# Mutating a nanobody against a colicin-like immunity protein

The target was the self-protective colicin-like immunity protein from Bacteroidota.

Target sequence: MVESQEIKDQYISLLSRVENEVTLNPLISPYYDYLNTFREAFTDEANVLHKDHLKEFLIGANRYSDEFSFSDDYYHKVKETINNLYEILNR

Starting nanobody, numbered sequentially along its chain: QLQLVESGGGLVQAGGSMRLSCAASGSGKILSEGWHRQAPGKQRELVAAIIFRFPDYDDSVKGRFTISRDNTKNTVYLQMNSLKVEDTAVYYCARVVSDSGRFRVYWGQGTQVTVSS

All structures and binding outcomes here were computed predictions, not experimental measurements.

## Trial 1: F54Y

Here F54Y lowered predicted binding and was not kept. Phe54, in the binder's CDR2 loop, had rested against target Arg63 and Tyr64, whereas the variant could not be placed with confidence. Tyrosine adds only a hydroxyl, suggesting that this site had little tolerance for extra size or polarity.

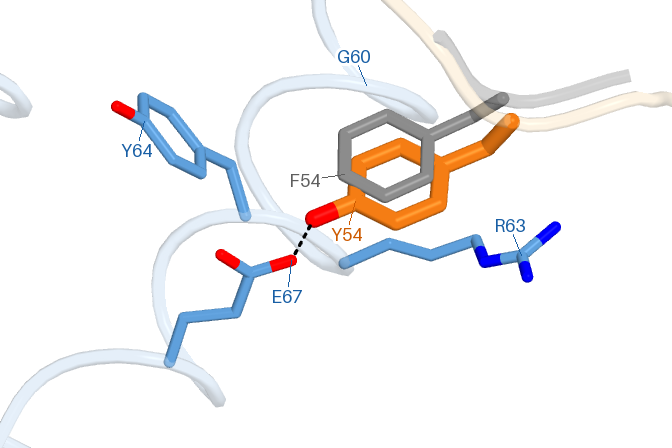
F54Y, with the old side chain gray, the new one orange, and target Gly60, Arg63, Tyr64 and Glu67 blue. Dashes in these pictures mark polar contacts in a single prediction; some don't hold up in repeat predictions, and the text doesn't count them.

## Trial 2: V96A

The prediction for V96A was a large loss of binding, so valine stayed. In CDR3, Val96 had packed against target Leu49 and His53. No reliable complex emerged with alanine, which was probably too short to fill that space.

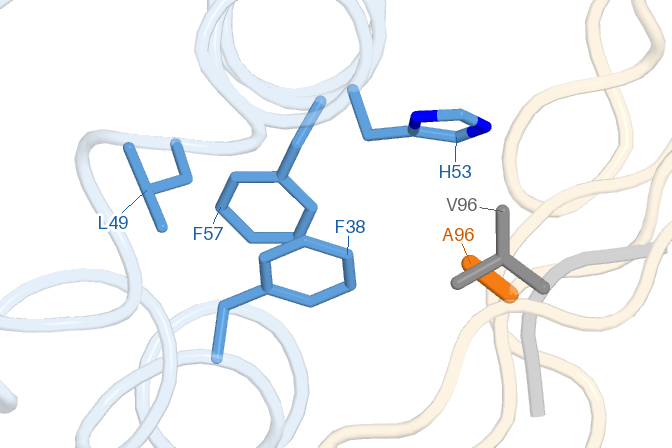
V96A beside target Phe38, Leu49, His53 and Phe57.

## Trial 3: L31F and D56L

With L31F and D56L, the binder's modelled hold loosened, and neither was retained. Leu31 of CDR1 had touched target Phe38, and Asp56 of CDR2 had touched target Ile59. Although both new side chains were hydrophobic like those partners, the pose became uncertain, and neither mutation could be blamed alone.

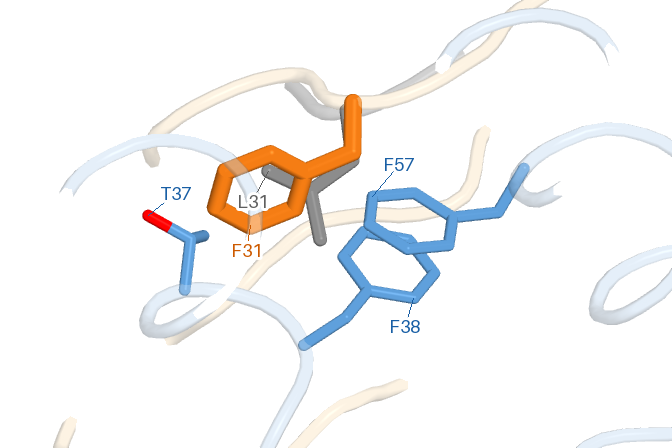
L31F near target Thr37, Phe38 and Phe57.

## Trial 4: F54D and P55E

The F54D and P55E variant was predicted to bind far worse than the best design so far and was dropped. Binder Phe54 had packed on target Arg63 and Tyr64, while Pro55 made a backbone hydrogen bond to that arginine. Acids might seem suited to an arginine, but no dependable pose resulted, possibly because charge could not replace the ring's packing.

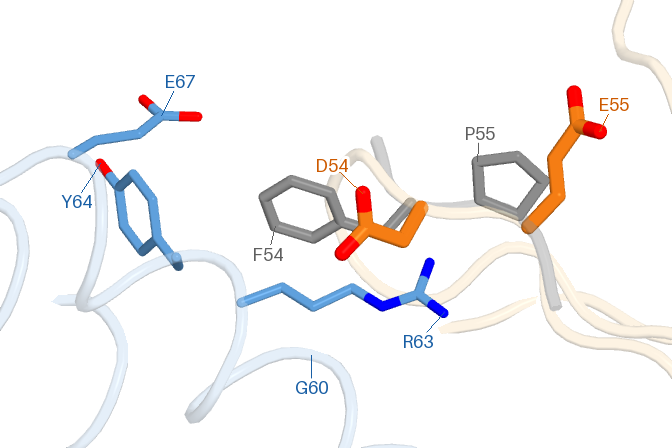
F54D and P55E beside target Arg63, Tyr64 and Glu67.

## Trial 5: P55T and V105E

With P55T and V105E, the binder was predicted to bind more tightly, and both mutations were carried forward. Binder Thr55 preserved the backbone hydrogen bond to target Arg63. In CDR3, Val105 had touched only target His53; the longer Glu105 packed against Leu49, His50 and His53, hydrogen bonding to His53 and the backbone of His50.

Binder His36, Val96 and Trp107 also gained contacts with target Asp52, Phe57 and His53, respectively. The glutamate's bonds offered a plausible explanation, though this trial did not separate the mutations.

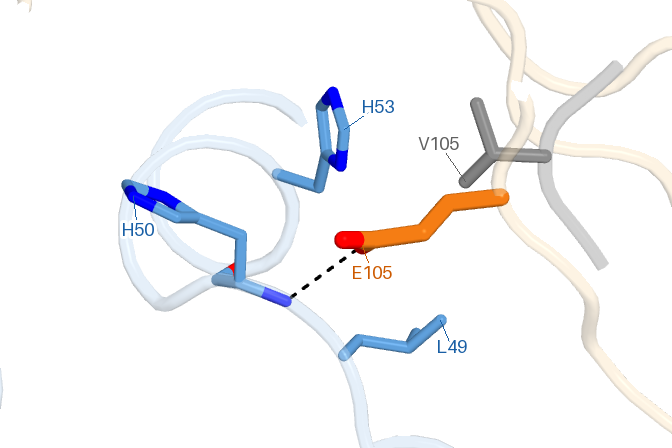
V105E with target Leu49, His50 and His53.

## Trial 6: A49Y

Under A49Y, the predicted interface became weaker, so alanine remained. Ala49 of CDR2 had touched target Glu56, and tyrosine reached Ile59 as well. The added contact did not explain the loss.

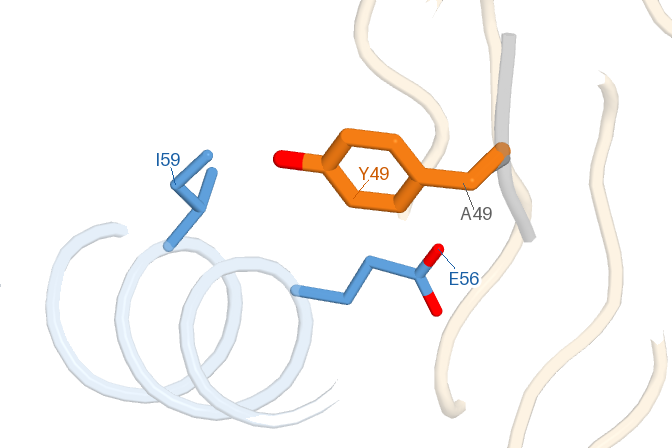
A49Y beside target Glu56 and Ile59.

## Trial 7: D56M

Here D56M sharply lowered predicted binding and was discarded. In the best design so far, binder Asp56 lay against target Ile59 and formed a salt bridge with Arg63. Uncharged methionine could not supply that pairing, which may be why the variant had no convincing pose.

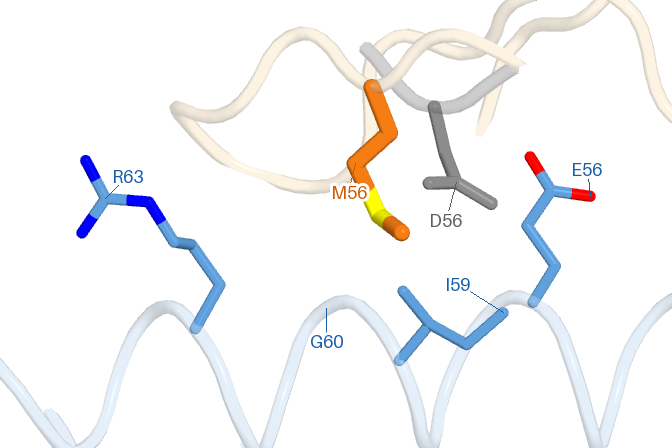
D56M near target Glu56, Ile59 and Arg63.

## Trial 8: E105N

The computed result for E105N was a large loss of binding, and glutamate stayed. Binder Glu105 had hydrogen bonded to target His50 and His53, but the variant's placement was unclear. Shorter and neutral, asparagine probably lacked the reach or charge to substitute.

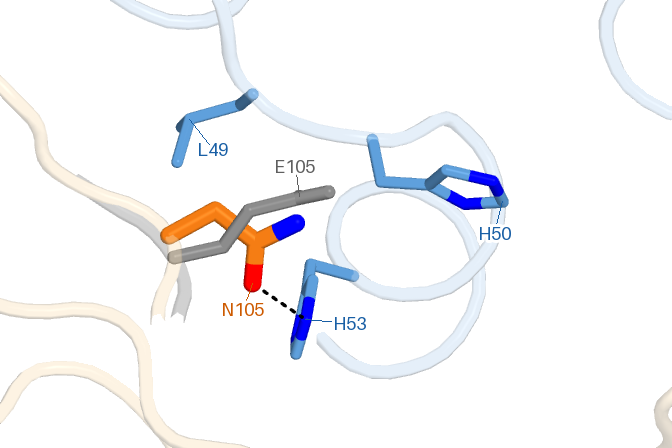
E105N beside target Leu49, His50 and His53.

## Trial 9: V96Y

In the model, V96Y looked like a far worse binder than the best design so far and was set aside. Binder Val96 had sat against target His53 and Phe57; tyrosine gave no trustworthy arrangement. Together with the alanine result, this suggested a space closely fitted to valine.

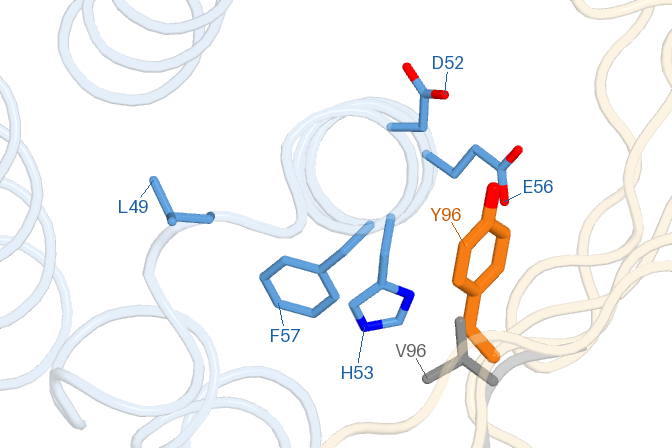
V96Y among target Leu49, His53, Glu56 and Phe57.

## Trial 10: F52H and R102E

With F52H and R102E, the binder was predicted to bind much less tightly, and neither was kept. His52 in CDR2 retained the phenylalanine's contacts with target Tyr34 and Tyr64. Arg102 in CDR3 had only grazed target Ala46 and Asn47, and glutamate found no steady partner.

Elsewhere, binder Ile51 lost target Phe38 and Phe57, and binder Val96 lost Phe57. New contacts with target Thr37 and Glu56 apparently did not compensate, though neither mutation's share was isolated.

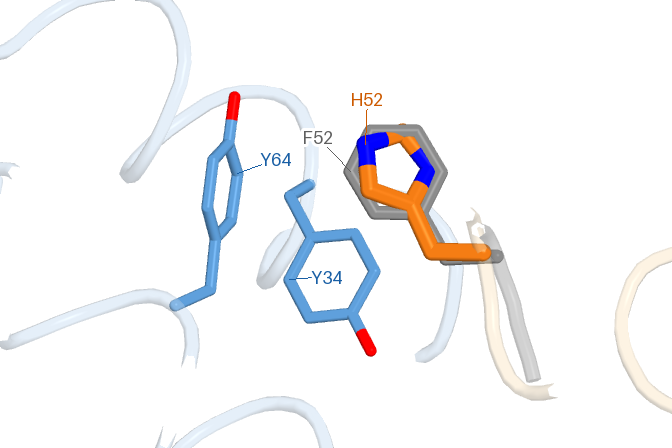
F52H with target Tyr34 and Tyr64.

## Trial 11: E105A

Under E105A, the modelled interface became weaker, and the mutation was dropped. Binder Ala105 merely brushed target Leu49 and His53. Losing the glutamate's hydrogen bonds and packing probably outweighed the contacts gained by binder Leu31, Ile51 and Phe103.

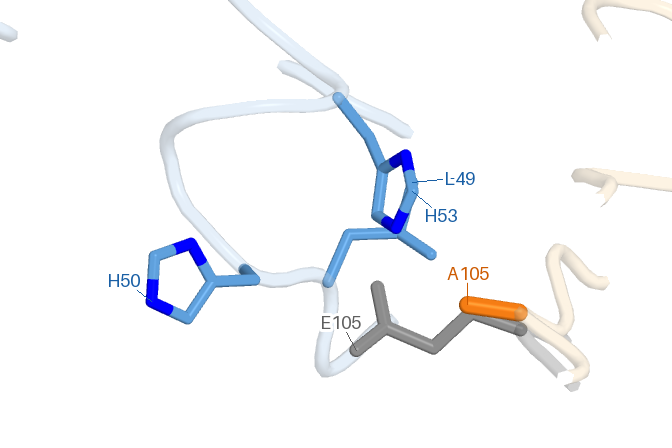
E105A near target Leu49, His50 and His53.

## Trial 12: F103M

Here F103M greatly lowered predicted binding and was not adopted. Phe103 of CDR3 had spanned target Phe38, Glu40, Ala41, Asn47 and Leu49, with a backbone hydrogen bond to Asn47. Methionine kept only Phe38, Ala41 and Leu49, while binder Ile51 and Val96 lost their aromatic partners. The site seemed to need a broad, rigid ring as well as hydrophobicity.

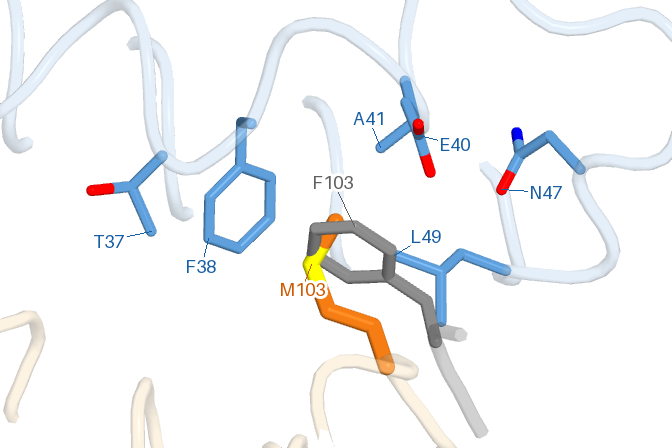
F103M among target Phe38, Glu40, Ala41, Asn47 and Leu49.

## Trial 13: F54P

The prediction for F54P was a large loss of binding, so phenylalanine remained. Binder Phe54 had covered target Gly60, Arg63 and Tyr64, and proline left the pose unresolved. Its small ring probably could not cover that surface and may have distorted the loop.

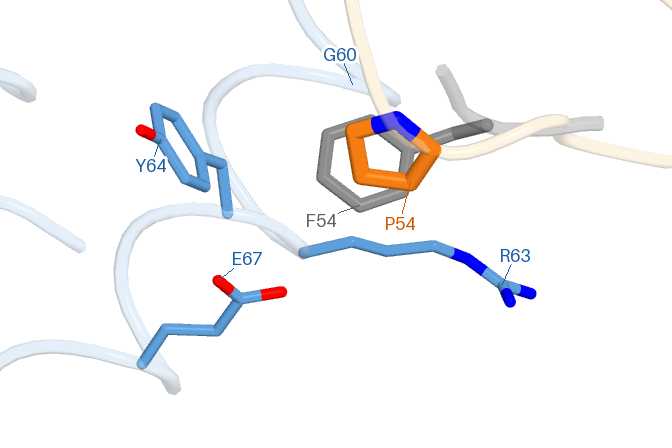
F54P beside target Gly60, Arg63 and Tyr64.

## Trial 14: F52P

With F52P, the binder's predicted hold tightened, and the mutation joined P55T and V105E. Binder Phe52 had leaned on target Tyr34 and Tyr64. Proline instead packed against Tyr34 and Phe38 and made a backbone hydrogen bond to Tyr34.

In CDR1, Leu31 gained target Thr37 and Phe57, and Ser32 also reached Phe57, while binder Ile51 gave up Phe38 and Phe57. Proline restricts the backbone, and here it may have held the loop in a shape suited to the new bond.

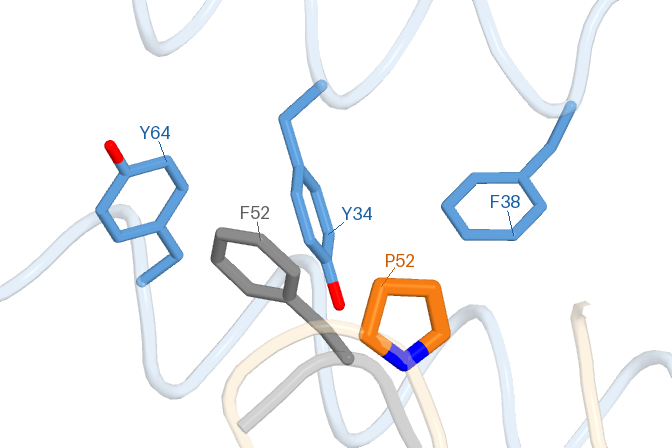
F52P with target Tyr34, Phe38 and Tyr64.

## Trial 15: R53M and G101Q

As modelled, the R53M and G101Q variant looked like a far worse binder than the best design so far and was discarded. Met53 in CDR2 still touched target Tyr34 and Tyr64 but lacked the arginine's salt bridge to Glu67. In CDR3, Gln101 only skimmed target Glu40 and Asn47, losing the glycine's backbone hydrogen bond to Asn47. Binder Pro52 also lost its bond to target Tyr34. Any of these losses could have contributed.

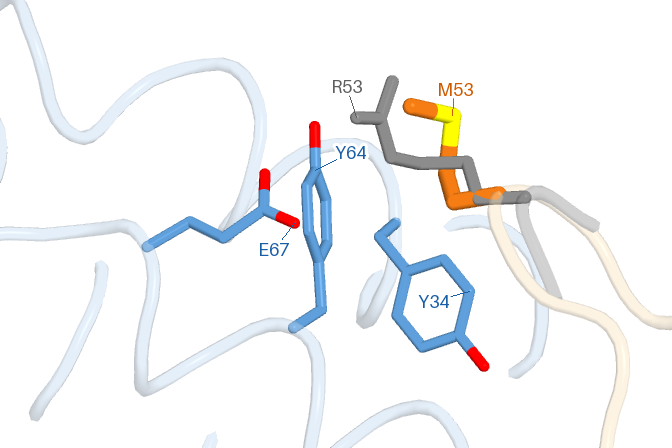
R53M beside target Tyr34, Tyr64 and Glu67.

## Trial 16: G28F and E105L

With G28F and E105L, the binder was expected to bind much less tightly, and neither was retained. Gly28 of CDR1 had made no lasting target contact, whereas binder Glu105 had bonded to target His50 and His53. Leucine's side chain cannot form hydrogen bonds, but the pose was unreliable and the added phenylalanine may also have mattered.

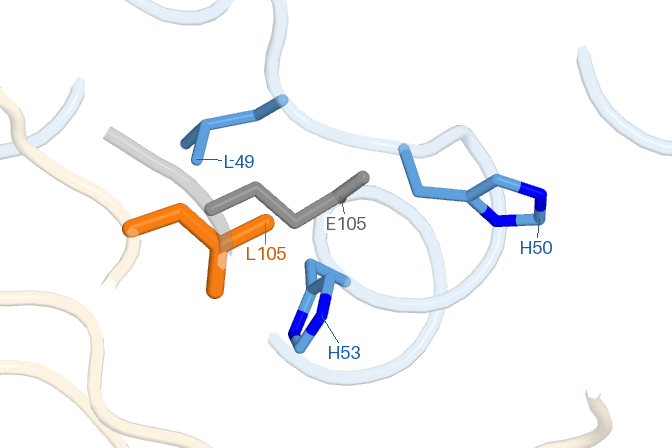
E105L near target Leu49, His50 and His53.

## Trial 17: S32K and E105N

Under S32K and E105N, the predicted interface became much weaker, and both were dropped. Binder Ser32 had hydrogen bonded to target Glu56 and touched Phe57; the variant could not be positioned reliably. Since E105N alone had been very costly in an earlier design, the lysine's effect remained unknown.

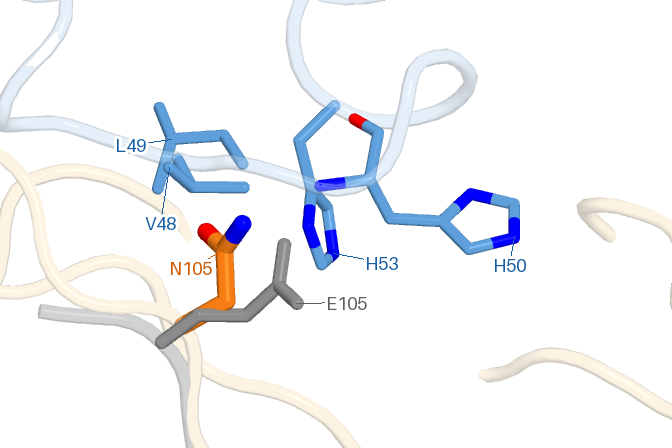
E105N laid onto the earlier design's pose, near target Leu49, His50 and His53.

## Trial 18: I51H and F54Q

Here I51H and F54Q steeply lowered predicted binding and were not kept. Binder Ile51 had touched target Glu56, and binder Phe54 had covered Gly60, Arg63 and Tyr64. No clear pose emerged. The more polar replacements may have disrupted CDR2 packing, separately or together.

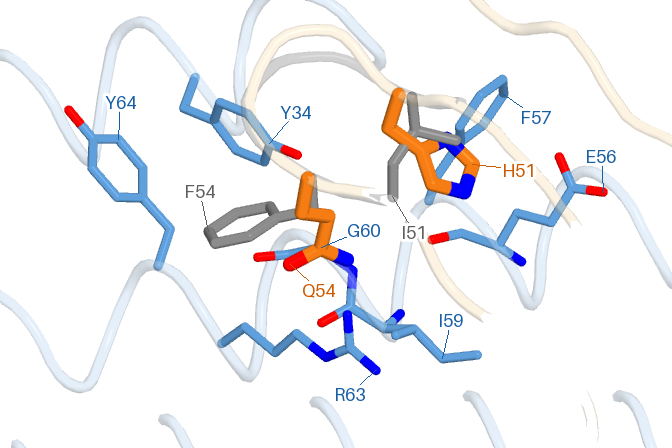
I51H and F54Q laid onto the earlier design's pose, near target Glu56, Gly60, Arg63 and Tyr64.

## Trial 19: E105S

The computed result for E105S was a large loss of binding, and glutamate stayed. The pose was uncertain, and serine was probably too short to reproduce the bonds to target His50 and His53. The contacts did not explain why serine and asparagine fared worse than alanine.

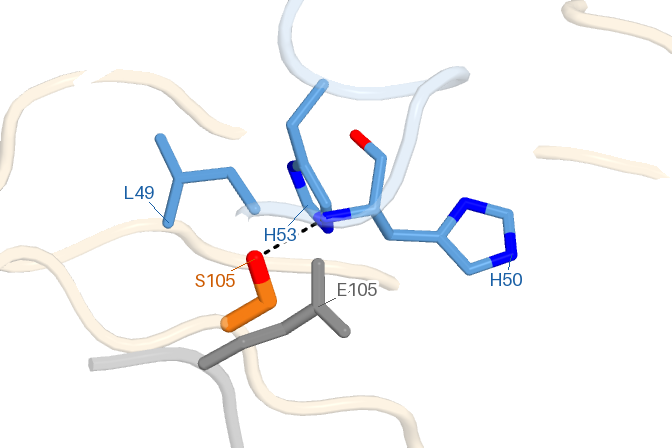
E105S beside target Leu49, His50 and His53.

## The final design and the target's preferences

The best design overall carried F52P, P55T and V105E. It was predicted to bind far better than the starting nanobody, with a confidently modelled interface.

Final sequence: QLQLVESGGGLVQAGGSMRLSCAASGSGKILSEGWHRQAPGKQRELVAAIIPRFTDYDDSVKGRFTISRDNTKNTVYLQMNSLKVEDTAVYYCARVVSDSGRFREYWGQGTQVTVSS

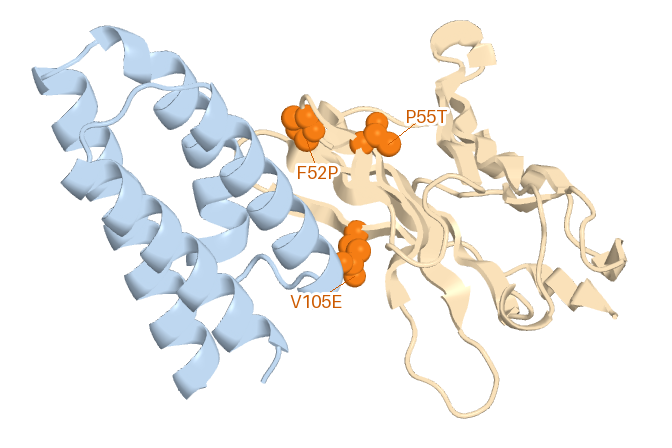
The final complex, with the target pale blue, the binder pale orange, and the side chains changed by F52P, P55T and V105E as orange spheres.

The predictions favored phenylalanine at binder position 54, over target Gly60, Arg63 and Tyr64, and at 103, against the patch around Phe38 and Leu49. They preferred compact side chains elsewhere in the binder: alanine at 49, proline at 52 and valine at 96. Around this packing, they favored binder Glu105 bonding to target His50 and His53, and binder Arg53 and Asp56 pairing with target Glu67 and Arg63. Binder Thr55 and Gly101 supplied backbone hydrogen bonds.

The predictions argued against replacing either phenylalanine, resizing Val96, enlarging Ala49, or exchanging the charged interface residues for neutral ones.